# Mutating a minibinder against a bacterial acyl-CoA thioesterase

The starting design is a 72-residue minibinder, and its target is a bacterial acyl-CoA thioesterase.

Starting design: SRRFLLERMEVRDERTGRTAALDLRIRPRDLEEYERFRRELLPAVDRLLLEAFGDPAPPYRVRIRFEFVKEN

Target: MKKTTKQASQRSPAERPDRTGPAADAFPRDQIPSIRRVMMPRDTNAFGTIFGGVILSEIDLAAAVEAHRHHAGRLVTVAMDGVVFRAPVHVGDCVSFYTETLRVGRTSVRVKIRVWAEARFSTGKEVFVTEAEATMVAVNESGEKVPLRPKGR

Every structure and outcome here is a computed prediction, not a laboratory measurement.

The binder's helix lies across the target: L31 meets target R74, V76 and V139, R38 forms a salt bridge with target D60, and D46 hydrogen-bonds to the backbone of target G52 and G53. Alongside it, the binder's third strand pairs with the target backbone at M80, V83 and F85.

Each mutant is made from the best design so far, and its mutations are kept only where noted.

## 1. D46N and L50V

If D46N and L50V are introduced, the predicted verdict for binding is severe impairment. Binder D46 had bonded to the backbone of target G52 and G53, and L50 had rested on target F47. The mutant cannot be placed reliably, so a need for the aspartate's charge is only an inference.

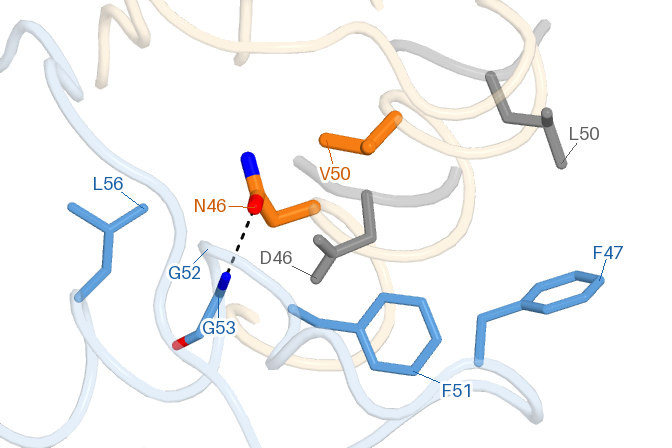
D46N and L50V near target F47, G52 and G53, with old side chains gray, new ones orange and target residues blue. These views use one predicted model apiece and draw its polar contacts as dashes; the text counts only contacts that most of the models share.

## 2. F4W, E14L and L50E

Flagging F4W, E14L and L50E: predicted to be looser than the starting design. The tryptophan reaches target V139 and the new leucine grazes target V84, but binder position 50 lets go of target F47. Glutamate is plausibly a poor partner for that ring.

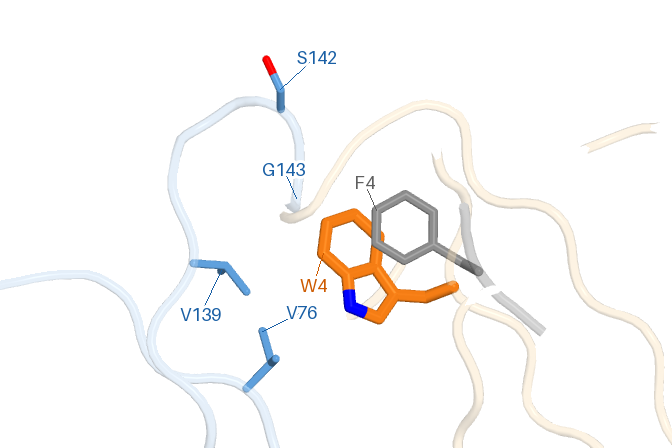
F4W near target V76, V139, S142 and G143.

## 3. D46S, F66T and F68Y

The binder with D46S, F66T and F68Y is modelled as a weaker hit. The pose moves, and serine lacks the aspartate's hydrogen bonds to target G52 and G53. Binder T66 gains a backbone bond to target V78, while Y68 retains only target V76 from a broader nonpolar patch.

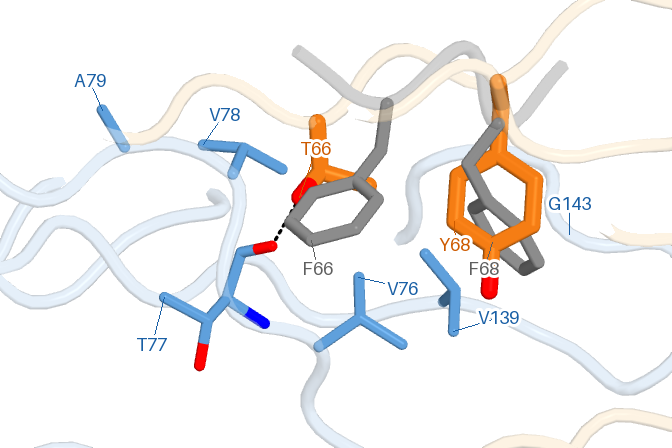
F68Y and F66T near target V76, V78 and V139.

## 4. P58Y and F68I

With P58Y and F68I introduced, the expected verdict is impairment. In the binder's loop, tyrosine covers target F85 through P88 just as proline did. Isoleucine only brushes target V76, V78 and G143, making lost packing there the likelier cost.

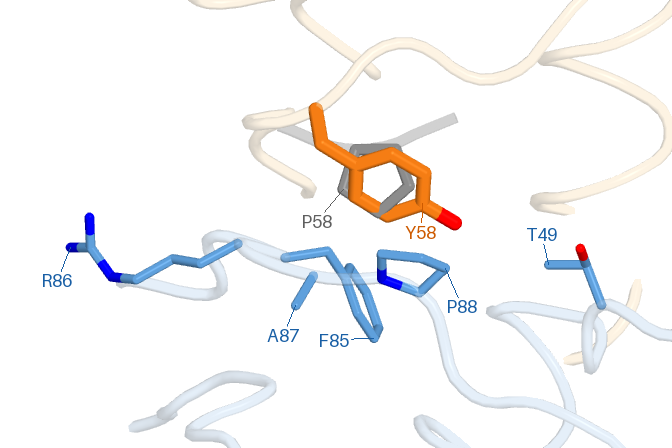
P58Y beside target F85 through P88.

## 5. D46Y and P59F

Flagging D46Y and P59F: computed to be far looser than the best design so far. No dependable pose emerges to explain this. Binder P59 had only skimmed target F85, so suspicion falls more on losing the hydrogen-bonding aspartate.

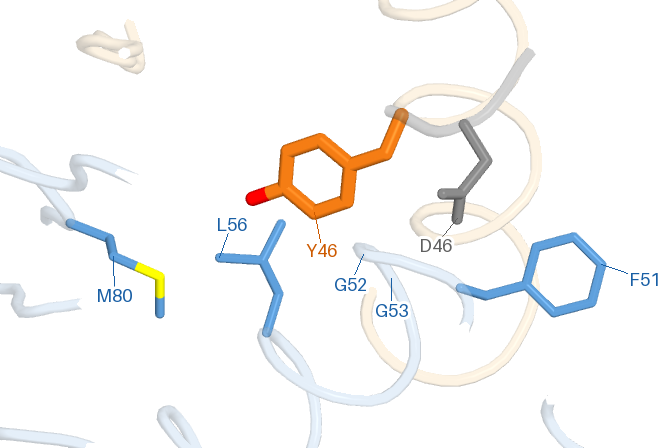
D46Y laid onto the earlier design's pose, near target F51, G52 and G53.

## 6. E14L and R61K

The binder with E14L and R61K is a stronger predicted hit, and both mutations carry forward. Lysine lies against target V84 as arginine did, and L14 lightly touches the same valine. Binder F66 also picks up target T77. These small changes do not clearly explain the gain.

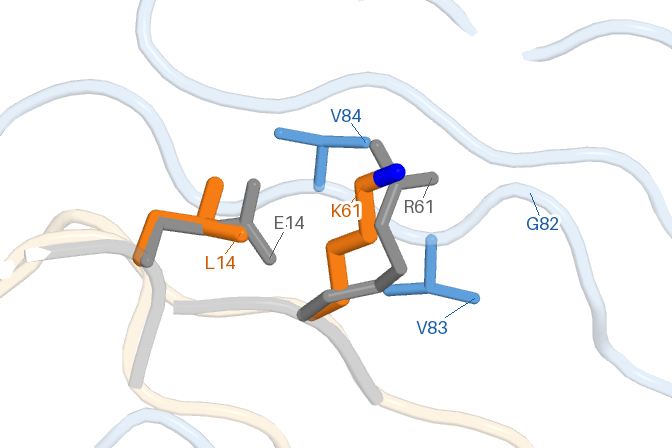
R61K and E14L near target G82, V83 and V84.

## 7. L31F and F68Y

If L31F and F68Y are introduced, the computed verdict is severe impairment. Binder position 31 loses target V139, and position 68 leaves target V76, V78, V137 and K145 for G143. In this pose, the valine patch may accommodate a hydroxyl poorly.

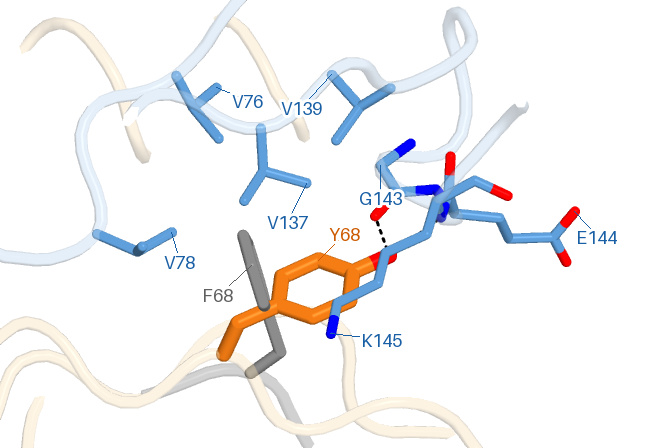
F68Y near target V76, V78, V137 and G143.

## 8. R2M, Y34L and I64Y

Flagging R2M, Y34L and I64Y: expected to be much looser. Leucine cannot supply the tyrosine's hydrogen bond to the backbone of target T77, and binder R38 loses that threonine too. Binder M2 gives up target E144, while Y64 keeps its contacts with target M80. No single cause is isolated.

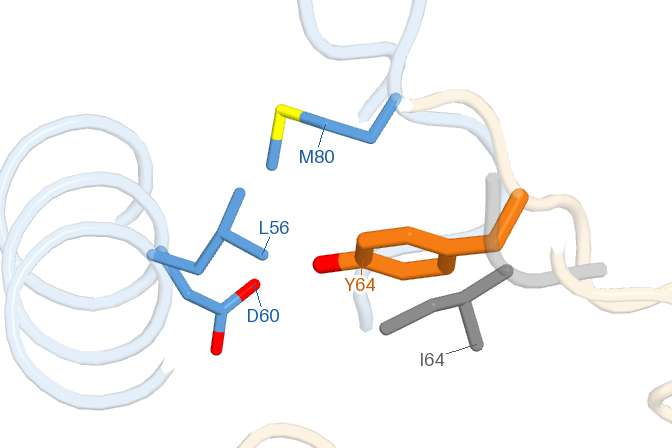
I64Y near target L56, D60 and M80.

## 9. L50F and R63E

The binder with L50F and R63E is a weaker predicted hit. Despite its size, phenylalanine fails to hold target F47. Binder position 63 loses its light touch on target M80 and D81, perhaps through repulsion between the acids, and binder F66 loses its backbone bond to target V78.

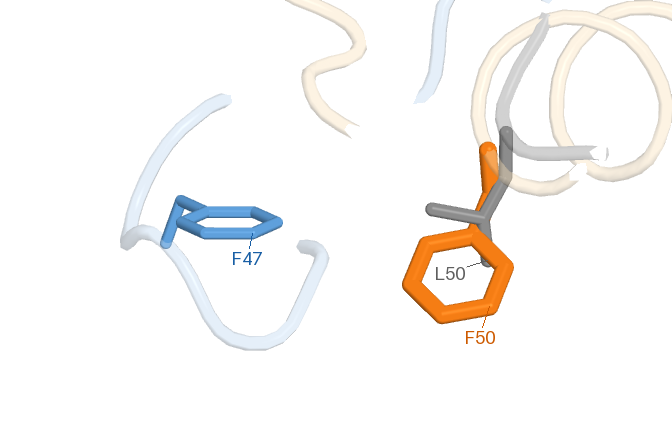
L50F near target F47.

## 10. L31F, P43F and F66W

With L31F, P43F and F66W introduced, the predicted verdict is improvement, and all three are kept. Binder F43 covers target G53, V54 and S57, where proline hardly reached, and W66 extends from target T77 and V78 to A79 and M80. The binder resettles, bringing its R39 to target S57 and L61, while F31 preserves the leucine's partners. Broader aromatic packing plausibly outweighs the lost bond from binder Y34 to target T77.

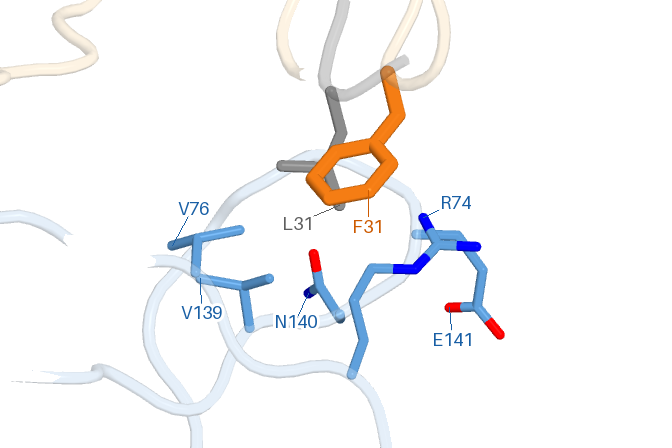
L31F near target R74, V76 and V139.

## 11. R3K and R63K

Flagging R3K and R63K: modelled as looser than the best design so far. Binder K3 gains a hydrogen bond to the backbone of target S142, but K63 drops the salt bridge to target D81. Charge is unchanged, so arginine's reach and geometry may matter.

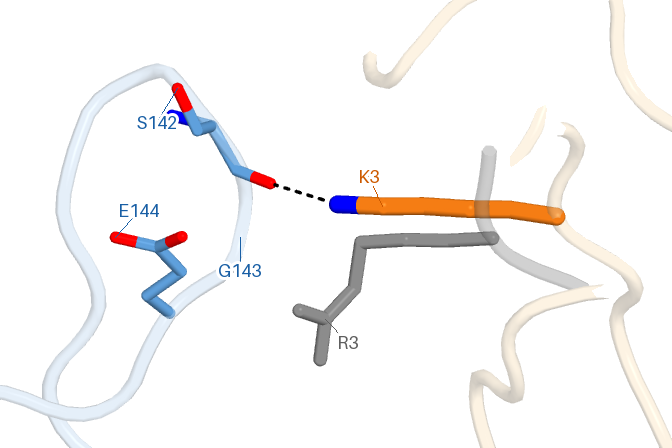
R3K near target S142, G143 and E144.

## 12. Y60I, K61M and W66F

The binder with Y60I, K61M and W66F is a far weaker computed hit. The backbone bonds at these strand positions survive, and M61 still meets target V84. However, the side chain at 60 trades target F85 for F51, and the smaller ring at 66 loses target A79 and M80. Strand pairing alone seems insufficient.

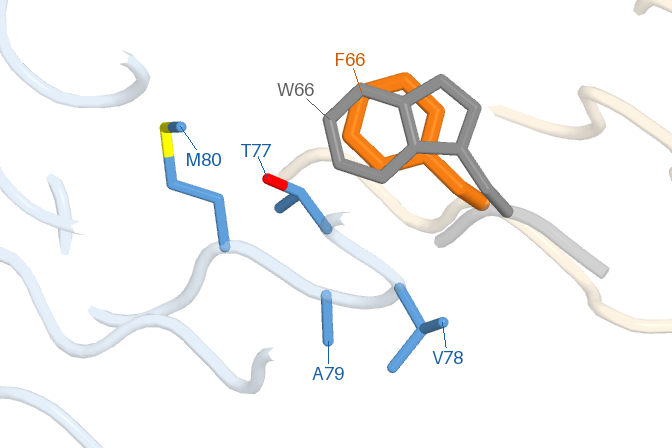
W66F beside target T77 through M80.

## 13. P28V and L41T

If P28V and L41T are introduced, the expected verdict is improvement, and both carry forward. Neither loop position 28 nor helix position 41 consistently touches the target, before or after. Binder F31 gains target S142, while Y34 and R38 lose target V76 and T77 respectively. The contacts leave this gain unexplained.

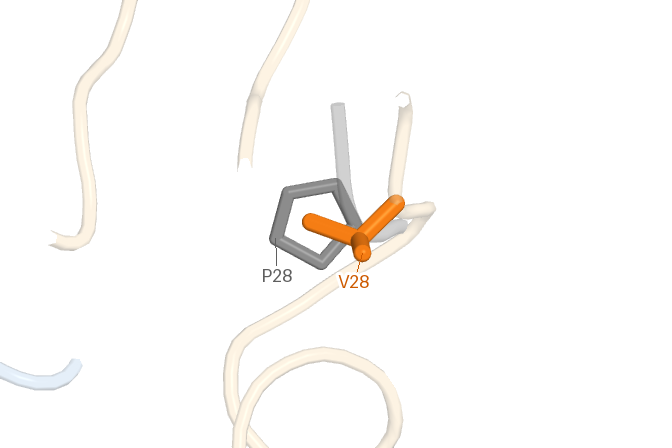
P28V, with no target residue close enough to draw.

## 14. R39H, V45M and I64Y

Flagging R39H, V45M and I64Y: predicted to be much looser. Histidine keeps the hydrogen bond to target S57 but loses the salt bridge to target D60 and contact with L61. Binder M45 and Y64 add target F85 and L56 respectively. Lost charge or crowding could be responsible.

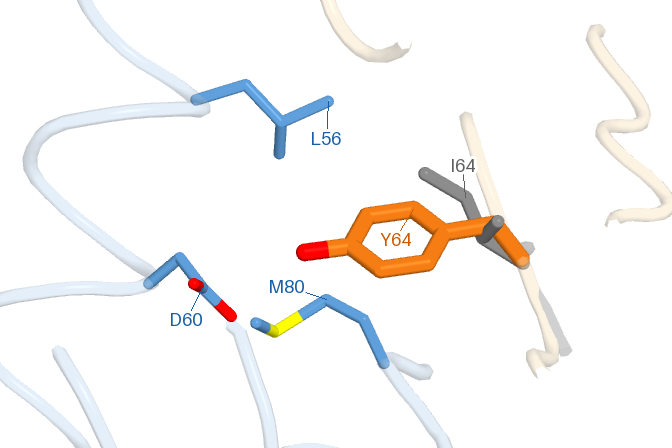
I64Y beside target L56, D60 and M80.

## 15. V45N and V62I

The binder with V45N and V62I is modelled as a far weaker hit. Isoleucine preserves the contacts with target V83 and F85, whereas asparagine comes away from target G52 and L56. A polar amide probably suits that nonpolar spot poorly.

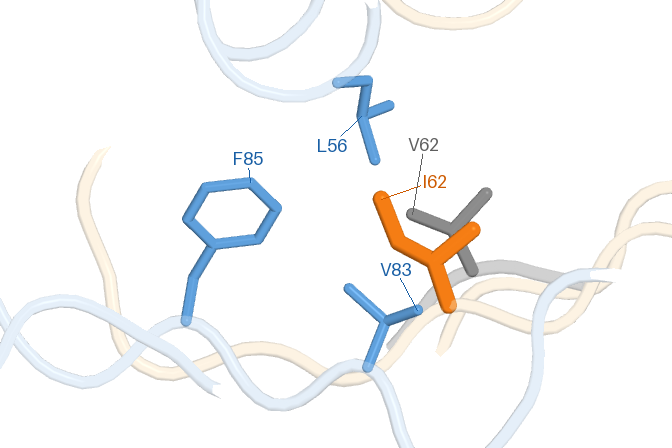
V62I near target L56, V83 and F85.

## 16. R39K, K61E and F68Y

With R39K, K61E and F68Y introduced, the predicted verdict is essentially no change, and none is kept. Binder K39 only grazes target D60, and E61 only brushes target V83 and V84, so the former contacts appear dispensable here. Binder F68 was already marginal in this pose, which may be why tyrosine is now tolerated.

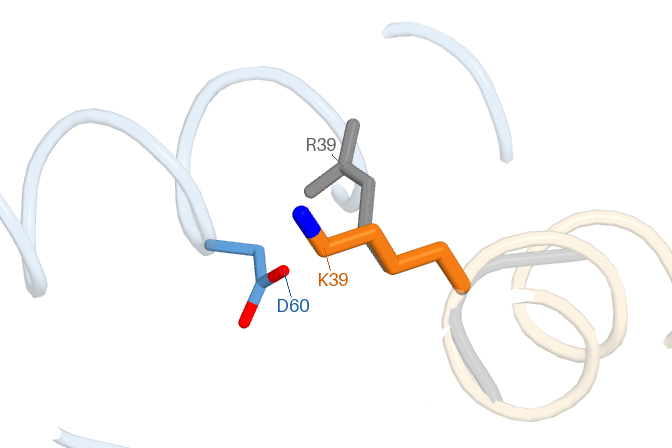
R39K near target D60, with the old binder laid onto the new pose.

## 17. R39M and L42S

Flagging R39M and L42S: computed to be far looser. Methionine gives up the polar bonds to target S57 and D60, and serine retains little of leucine's packing against target L56, S57 and M80. Given mutant 16, the missing leucine is the likelier cause, though charge at 39 may count.

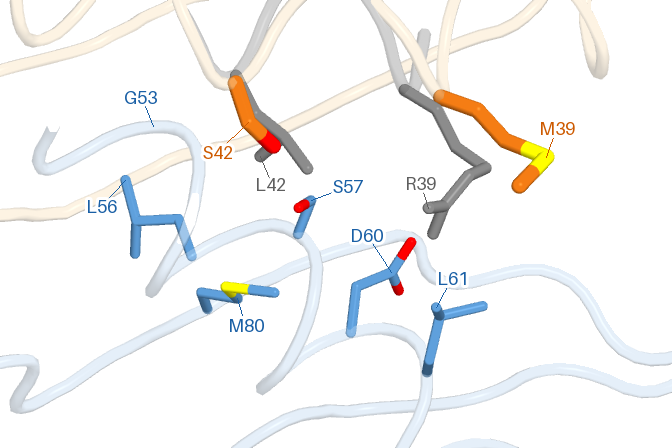
L42S and R39M near target L56, S57, D60 and M80.

## 18. L42T and D46L

The binder with L42T and D46L is a much weaker predicted hit. Threonine scarcely reaches target L56. Leucine still sits against target F51 and G52, but its side chain cannot accept backbone hydrogen bonds. Between them, binder V45 also loses its contacts.

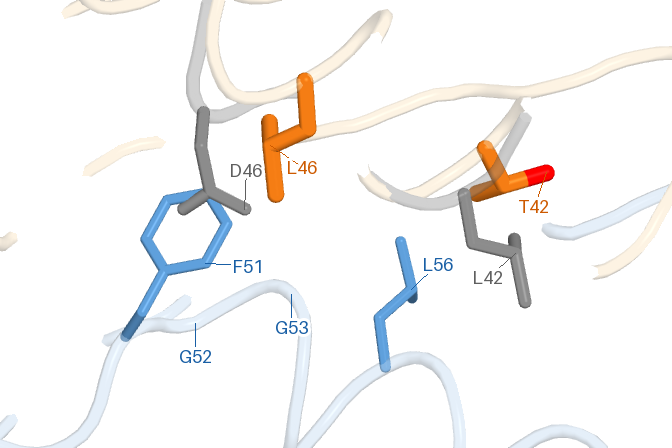
D46L and L42T near target F51, G52, G53 and L56, with the old binder laid onto the new pose.

## 19. F31H and V62Y

If F31H and V62Y are introduced, the modelled verdict is severe impairment. Histidine hydrogen-bonds to target R74 but leaves V76, V139, S142 and G143. Binder Y62 adds a backbone bond to target G82, while V45 and Y60 lose packing against target G52 and F85 respectively. The new bonds apparently do not compensate.

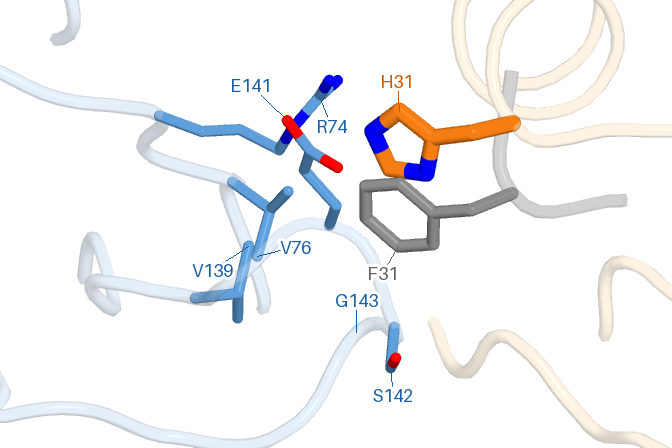
F31H near target R74, V76 and V139.

## The best design and what the target wants

The best design overall comes from mutant 13 and carries E14L, P28V, L31F, L41T, P43F, R61K and F66W. Its interface is modelled with confidence, and it is predicted to bind far better than the start.

Final design: SRRFLLERMEVRDLRTGRTAALDLRIRVRDFEEYERFRRETLFAVDRLLLEAFGDPAPPYKVRIRWEFVKEN

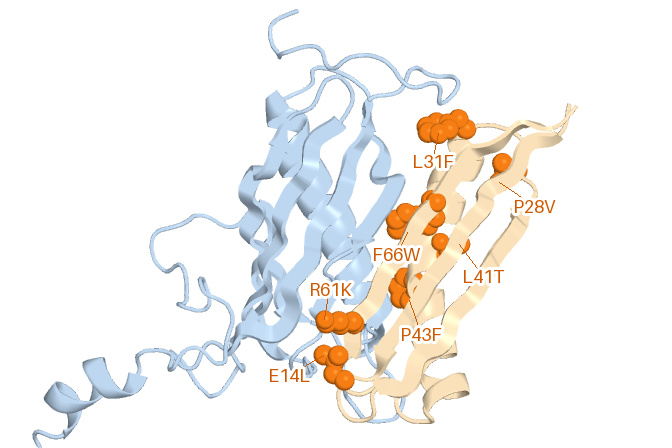
The whole final complex, with the target pale blue, the binder pale orange and side chains that differ from the start as orange spheres.

Because mutations always came in groups, preferences at single positions are inferences. On the binder's helix, the predictions favor aspartate at 46, bonding to the backbone of target G52 and G53 at the start of a helix, a natural site for a carboxylate. They favor nonpolar L42 and V45 against target L56, F43 over target G53 and V54, and a hydrophobic residue at 31 against target V76 and V139. Positive side chains at 38 and 39 complement target D60.

On the binder's third strand, they favor backbone pairing with target V78, M80, V83 and F85, supported by side chains: aromatic Y60 on target F85, compact V62 on target V83 and F85, and broad W66 across target T77 through M80.

The predictions argue against replacing binder D46, putting small polar residues at 42 or 45, or placing tyrosine at 62 or 64. Every mutant replacing binder L50 or R63 also fares worse. An added contact or hydrogen bond is no assurance of better predicted binding, especially when nonpolar packing is lost in exchange.